Designing a minibinder for a Crocinitomicaceae N-acetyltransferase

The target is an N-acetyltransferase from Crocinitomicaceae: MDFTIRHYEASDKQGVLAVFDANCPTFFAHEERQYLESYLDNEIEIYAVIEVDGKIVGSGGVNTESTEDGKKGVISWGMIHPDFQGMKLGRKLLEWRIAQLKSIPAVTTIVVRTSQLVAAFYAKKGFVLKHVEADFWAPGFDLYDMELGIER

The starting binder is: SRRERLRREIARLREELRRYGVEVRITENRGGRRAPAIVVEADGETVRFSPEDLDKVVDYLRAVLRRAQ

The two are predicted to dock like this:
Amino acid sequence: MDFTIRHYEASDKQGVLAVFDANCPTFFAHEERQYLESYLDNEIEIYAVIEVDGKIVGSGGVNTESTEDGKKGVISWGMIHPDFQGMKLGRKLLEWRIAQLKSIPAVTTIVVRTSQLVAAFYAKKGFVLKHVEADFWAPGFDLYDMELGIER
Amino acid sequence: SRRERLRREIARLREELRRYGVEVRITENRGGRRAPAIVVEADGETVRFSPEDLDKVVDYLRAVLRRAQ
Repeated sequence: MDFTIRHYEASDKQGVLAVFDANCPTFFAHEERQYLESYLDNEIEIYAVIEVDGKIVGSGGVNTESTEDGKKGVISWGMIHPDFQGMKLGRKLLEWRIAQLKSIPAVTTIVVRTSQLVAAFYAKKGFVLKHVEADFWAPGFDLYDMELGIER
Repeated sequence: SRRERLRREIARLREELRRYGVEVRITENRGGRRAPAIVVEADGETVRFSPEDLDKVVDYLRAVLRRAQ
């Protein structure tokens, strides 16, 4: 399957929201839509879309956050349209996103705040579970707070 | 600036609280499935603040310190 990963542009917003909607309620609670909308409008640092035949079928990006303990990379708002899941697109996008964070020398740790529904995917890439909180995102959607160290 | 002064006061309060055995963890959550927030963990509590509310973080840590003394 031919696909393209490219930087998000503001005109892609509705396409990304359509992918989010298609993942509800299986992977996201519908009430979380407002947080994605705000993220796309106000919080993007590096965000990408996956195109197949001119249609957006996935998206995801990265952010950075500073703490008293240093700078962390954040895996932000990743999703794949259900009809395109199981085709390794999520893995390709995650690899692309990790590469962006590795290009930032100050980032030594990558975090992802995800759910029990997706945690195994990140675990296969070496992320280690640090904290679980039940029903954190919404009823039935737990926080799985996971970390990956960057070896340089 | 006012934000810089508030950050210095937060750092001072964190150090003083450590002397009473209270570890304070402060994280600014970004890029997640929620609006950006300053998350403060102290004394078995977790409290979330808007990034604009550093003064409220200071007030909270002062209250924690009073309880620890």

Every structure and outcome here is a computed prediction, not a measurement.

Would dropping R30D+R48L from the panel mean missing a better binder? Prediction: no, binding declines. The mutations remove positive charges from the binder's loop and third strand. Neither design docks reliably, so contacts cannot explain the decline. The starting binder remains the template, the best design so far.

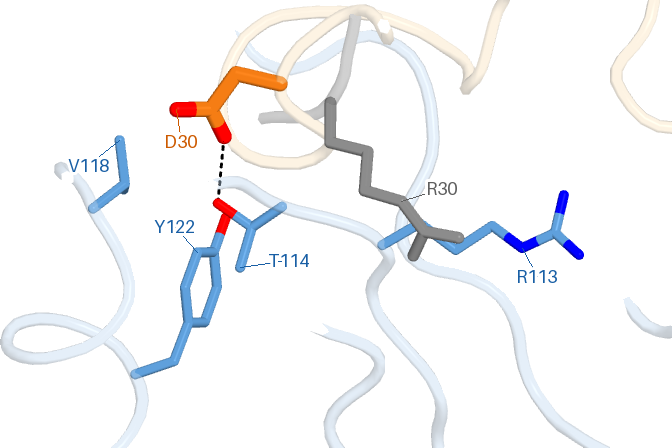
R30D near target R113, T114, V118 and Y122, with the old binder overlaid on the new pose (old side chain gray, new orange, target blue). Throughout, dashed lines are the polar contacts of just the one model drawn; the description keeps to bonds found in a majority of the models.

What happens to affinity when R30K+G31M+R33E is introduced? Prediction: it falls. All three sit in the binder's loop, and again there is no dependable pose to interpret. The template stays.

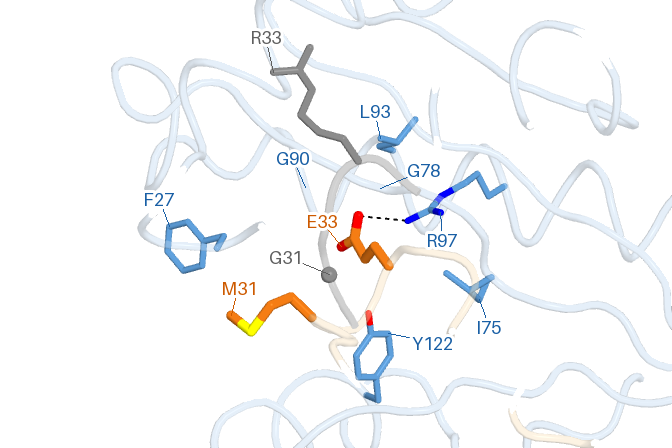
R33E and G31M with target F27, I75, L93 and R97, the old binder overlaid on the new pose.

Is binding preserved in the A11R+N29Q variant? Prediction: preserved and greatly improved. A credible complex emerges, with the longer Q29, on the binder's first strand, resting against target R113. R11, in the first helix, has no consistent partner, though neither mutation is tested alone. This becomes the template.

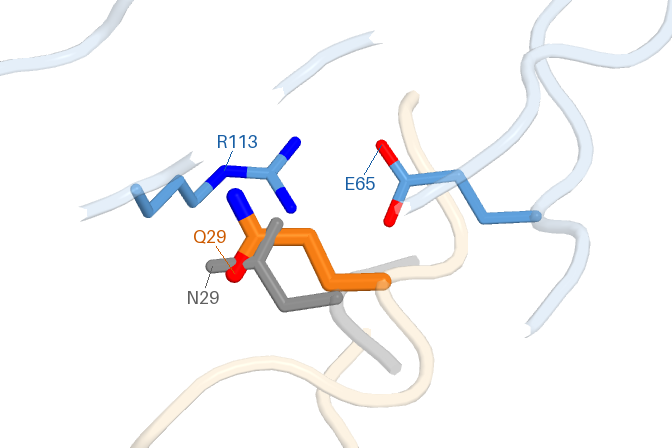
N29Q with target E65 and R113.

Is the interaction likely to be reinforced by R14K+R33L+P36S? Prediction: no, severely undermined. In the template, R14 leans on target E68 and P36 on target E43. Binder R33 lies against the target's aromatic F28, W77 and W137 while forming a salt bridge with E32, a pairing leucine cannot make. The variant has no reliable pose and is discarded.

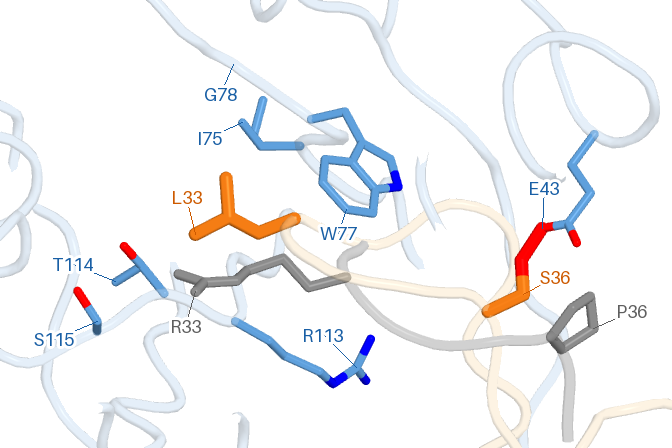
R33L and P36S with target E43, W77 and R113.

Would skipping Q29Y+G31Y mean missing a better binder? Prediction: no, binding declines sharply. Binder Q29 meets target R113, while G31 just grazes target Y39, E43, N63, V74 and S76. A ring may not fit where glycine sits among so many neighbours. Docking becomes uncertain, and the template stays.

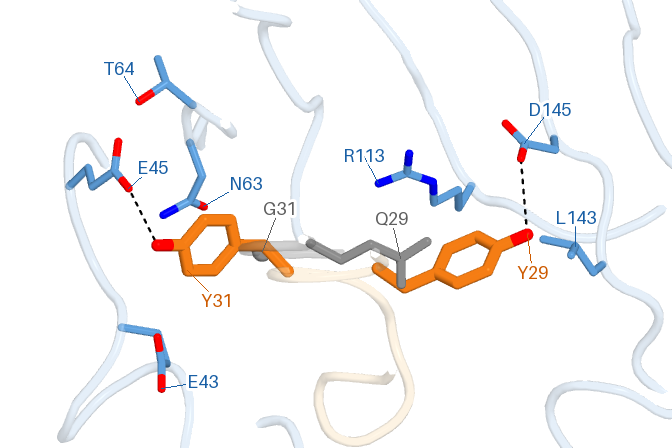
G31Y and Q29Y with target E43, N63 and R113.

What does R14Y+R25E+T46Y do to affinity? Prediction: it rises. Y14 keeps the contact with target E68 and adds a hydrogen bond to D69. Binder position 25, which only brushed E68, now has the negative charge to pair with target K72. Y46 reaches target H131, where threonine had no lasting contact. Binder R11 and R18 also form salt bridges with target E68 and D69 respectively, although the I26 backbone loses a hydrogen bond to E68. All three mutations enter the template.

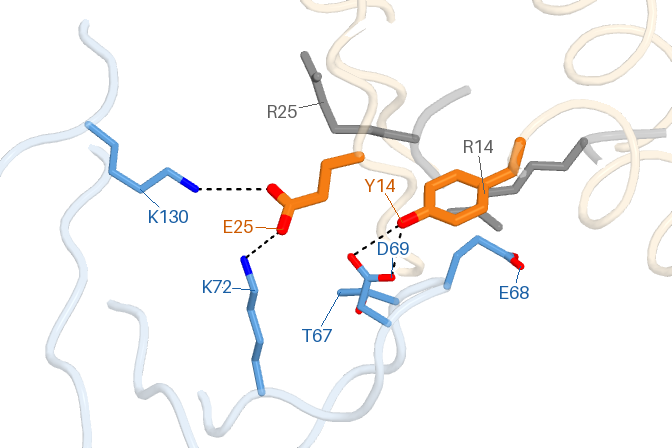
R14Y and R25E with target E68, D69 and K72.

Does binding survive I10T+E25D? Prediction: it is reduced. Position 10 skims target E68 either way, and D25 still pairs with target K72. However, backbone hydrogen bonds from binder I26 to target E68 and from binder G31 to target S76 disappear. The shorter acid may pull the strand out of place, or threonine may unsettle the helix. The template stays.

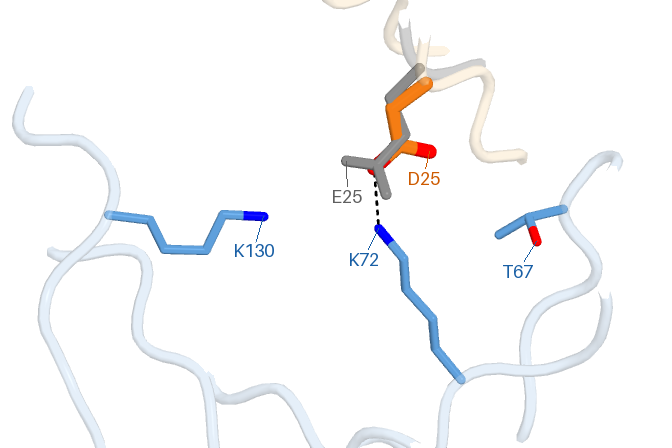
E25D with target T67, K72 and K130.

Is Y14V+R30Q likely to strengthen the interaction? Prediction: no, it weakens greatly, and the pose becomes unreliable. Valine cannot supply Y14's hydrogen bond to target D69. Binder R30 lies along target E65, and glutamine removes a positive charge beside that acid. Either could matter, and neither is kept.

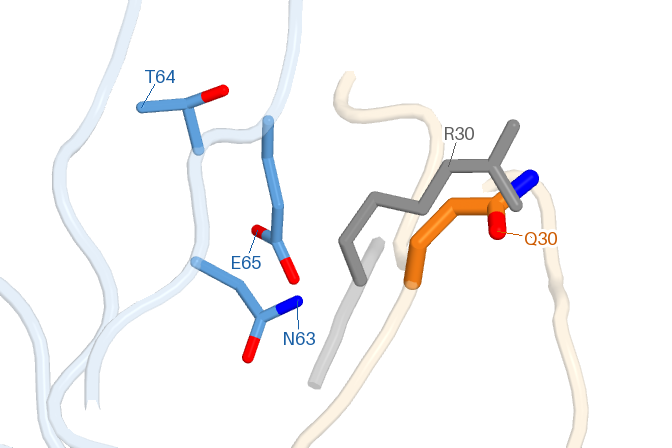
R30Q with target N63, T64 and E65.

If I leave out Y14E+R33I+R34M, do I miss a better binder? Prediction: no, binding drops steeply. Y14E places an acid beside target E68 and D69, which probably repel it. The loop also gives up R33, with its salt bridge to target E32, and R34, which contacts target Y35 and hydrogen-bonds to the backbone of F136 and W137. No convincing complex remains, so the template stays.

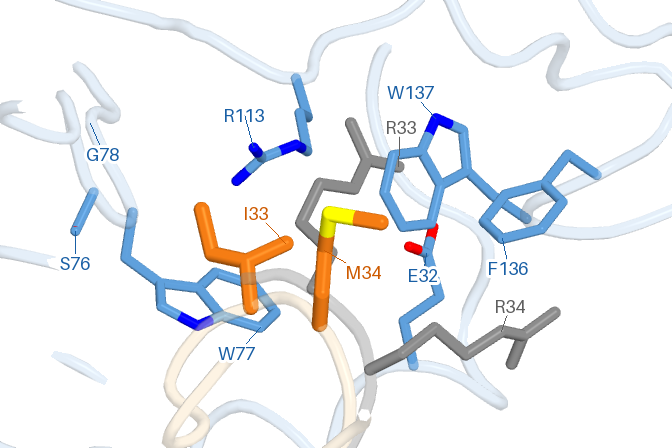
R33I and R34M, overlaid on the template's pose, with target E32, W77, F136 and W137.

How does affinity respond to T27F+G31N? Prediction: it falls a long way. The binder's small T27 nestles against target E65 and T67, and the G31 backbone bonds to target S76. Larger side chains may crowd both places. The variant lacks a dependable pose and is set aside.

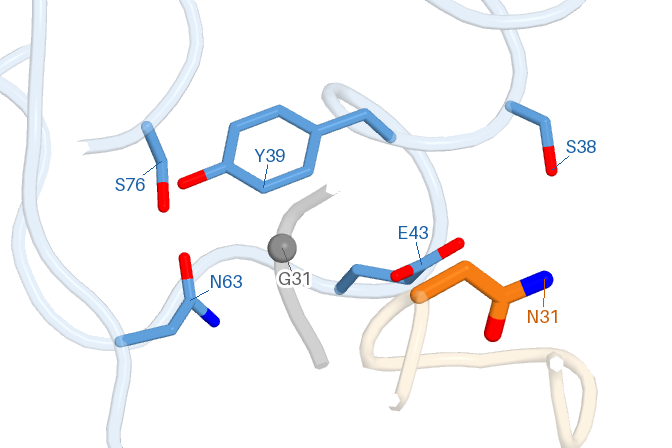
G31N, overlaid on the template's pose, with target Y39, N63 and S76.

Is binding preserved with R11W+R33L? Prediction: no, it is greatly reduced. Binder R11 holds target E68 by both a salt bridge and a hydrogen bond to its backbone, while R33 pairs with target E32. Uncharged replacements forfeit both salt bridges, which may explain why docking turns uncertain. The template stays.

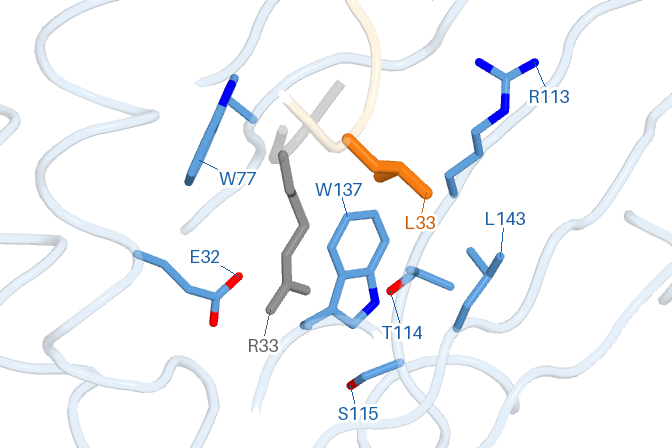
R33L, overlaid on the template's pose, with target E32, W77 and W137.

Is the interaction likely to be reinforced by R30K+A35P? Prediction: yes. Binder P35 settles against target Y35, where alanine made no regular contact, and may also stiffen the loop. K30 keeps the positive charge and the backbone hydrogen bond to target E65, though the packing there is lost, as is binder R34's bond to target F136. R30K also appeared in round 2, so its partners seem to matter. The pair joins the template.

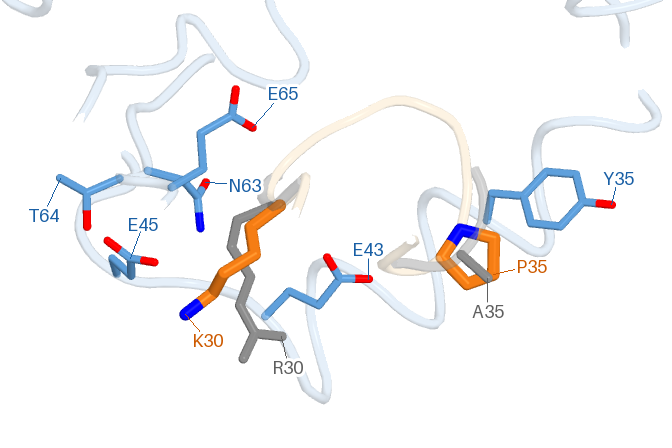
R30K and A35P with target Y35, E45 and E65.

Would passing over T27H+R48W cost me a better binder? Prediction: no, binding declines sharply. A ring again replaces T27 beside target E65 and T67. Binder R48 lies on target F136 and forms a salt bridge with E133; tryptophan could offer the packing but not the charge. The pose is no longer trustworthy, and the template stays.

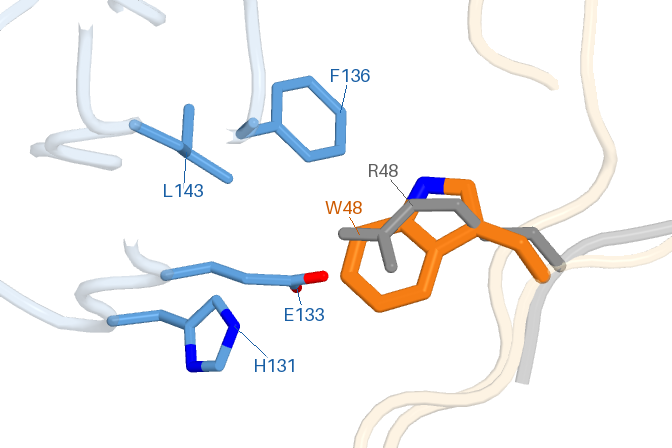
R48W with target H131, E133 and F136.

What happens to affinity with E23P+E28N? Prediction: it rises. Binder position 28 already pairs backbone to backbone with target S66, and asparagine adds a further hydrogen bond to that serine. Position 23, in a loop, has no regular target contact before or after, so any contribution is probably indirect. Both mutations are carried forward.

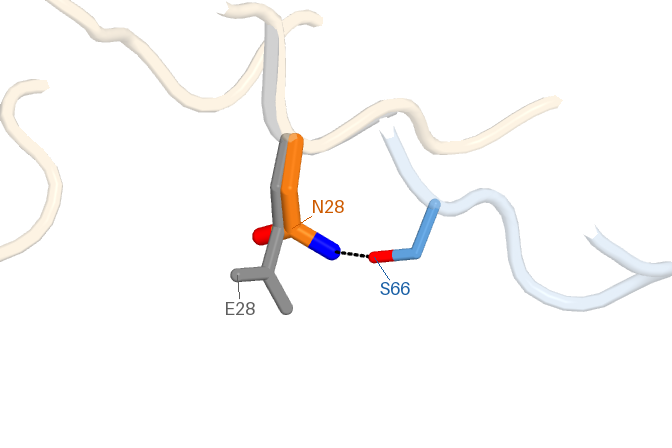
E28N with target S66.

Is binding maintained in R34H+Y46R? Prediction: no, it is reduced. H34 rests on target F136 and W137 but loses arginine's salt bridge to E32, contact with Y35 and hydrogen bond to the W137 backbone. Binder R46 keeps the contact with target H131 and gains a salt bridge to D145, apparently too little to compensate. The template stays.

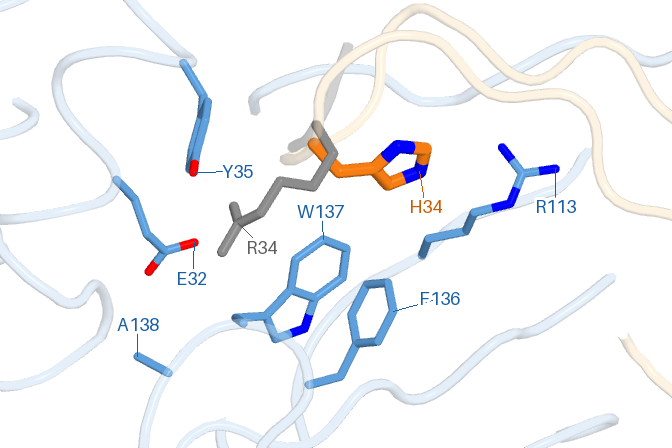
R34H with target E32, Y35, F136 and W137.

Is R18L+I26Y likely to reinforce the interaction? Prediction: no, it is badly undermined. Leucine cannot keep R18's salt bridge to target D69. Binder I26 sits against target E68, their backbones hydrogen-bonded, and a bulkier tyrosine may disturb that fit. The variant docks unreliably and is not kept.

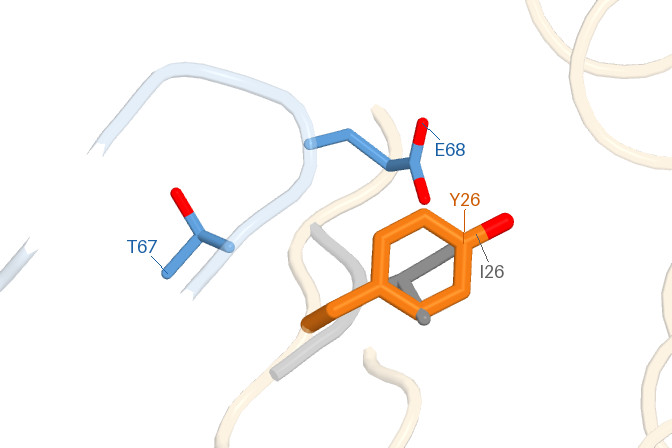
I26Y, overlaid on the template's pose, with target T67 and E68.

The best design comes from round 14 and carries A11R+R14Y+E23P+R25E+E28N+N29Q+R30K+A35P+T46Y. It is predicted to bind far better than the start, with a confidently modelled interface: SRRERLRREIRRLYEELRRYGVPVEITNQKGGRRPPAIVVEADGEYVRFSPEDLDKVVDYLRAVLRRAQ

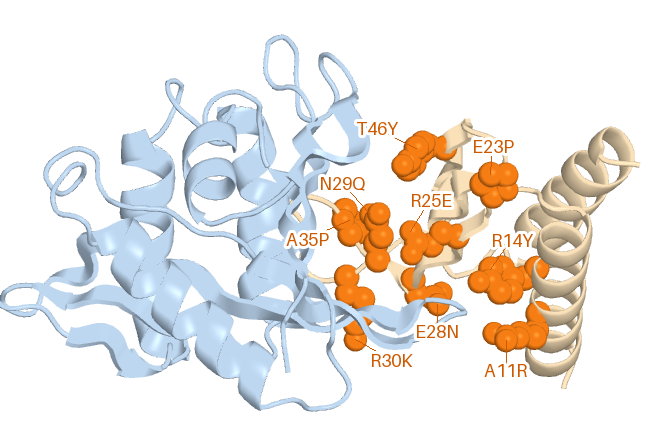
The final complex, with the target pale blue, the binder pale orange and side chains that differ from the start as orange spheres.

So what does this target want? Mutations came in groups, so individual roles are inferred. The predictions favor a binder helix offering R11, Y14 and R18 to the target's acidic E68 and D69. Beside it, they favor a strand with E25 facing target K72, I26 and N28 pairing with the target backbone at E68 and S66, a small T27, and Q29 against target R113.

In the binder's loop, they favor a positive residue at 30, where lysine finally reaches target E45, and glycines at 31 and 32, whose backbones bond to target S76 and W77. Arginines at 33 and 34 suit the target's mix of aromatic rings and acidic E32, while prolines at 35 and 36 meet target Y35 and E43. On the binder's third strand, Y46 covers target H131, and R48 engages target E133 and F136.

The predictions argue against rings at binder positions 26, 27 and 29, any side chain at 31, an acid at 14, and removing the charge at 11, 18, 33, 34 or 48.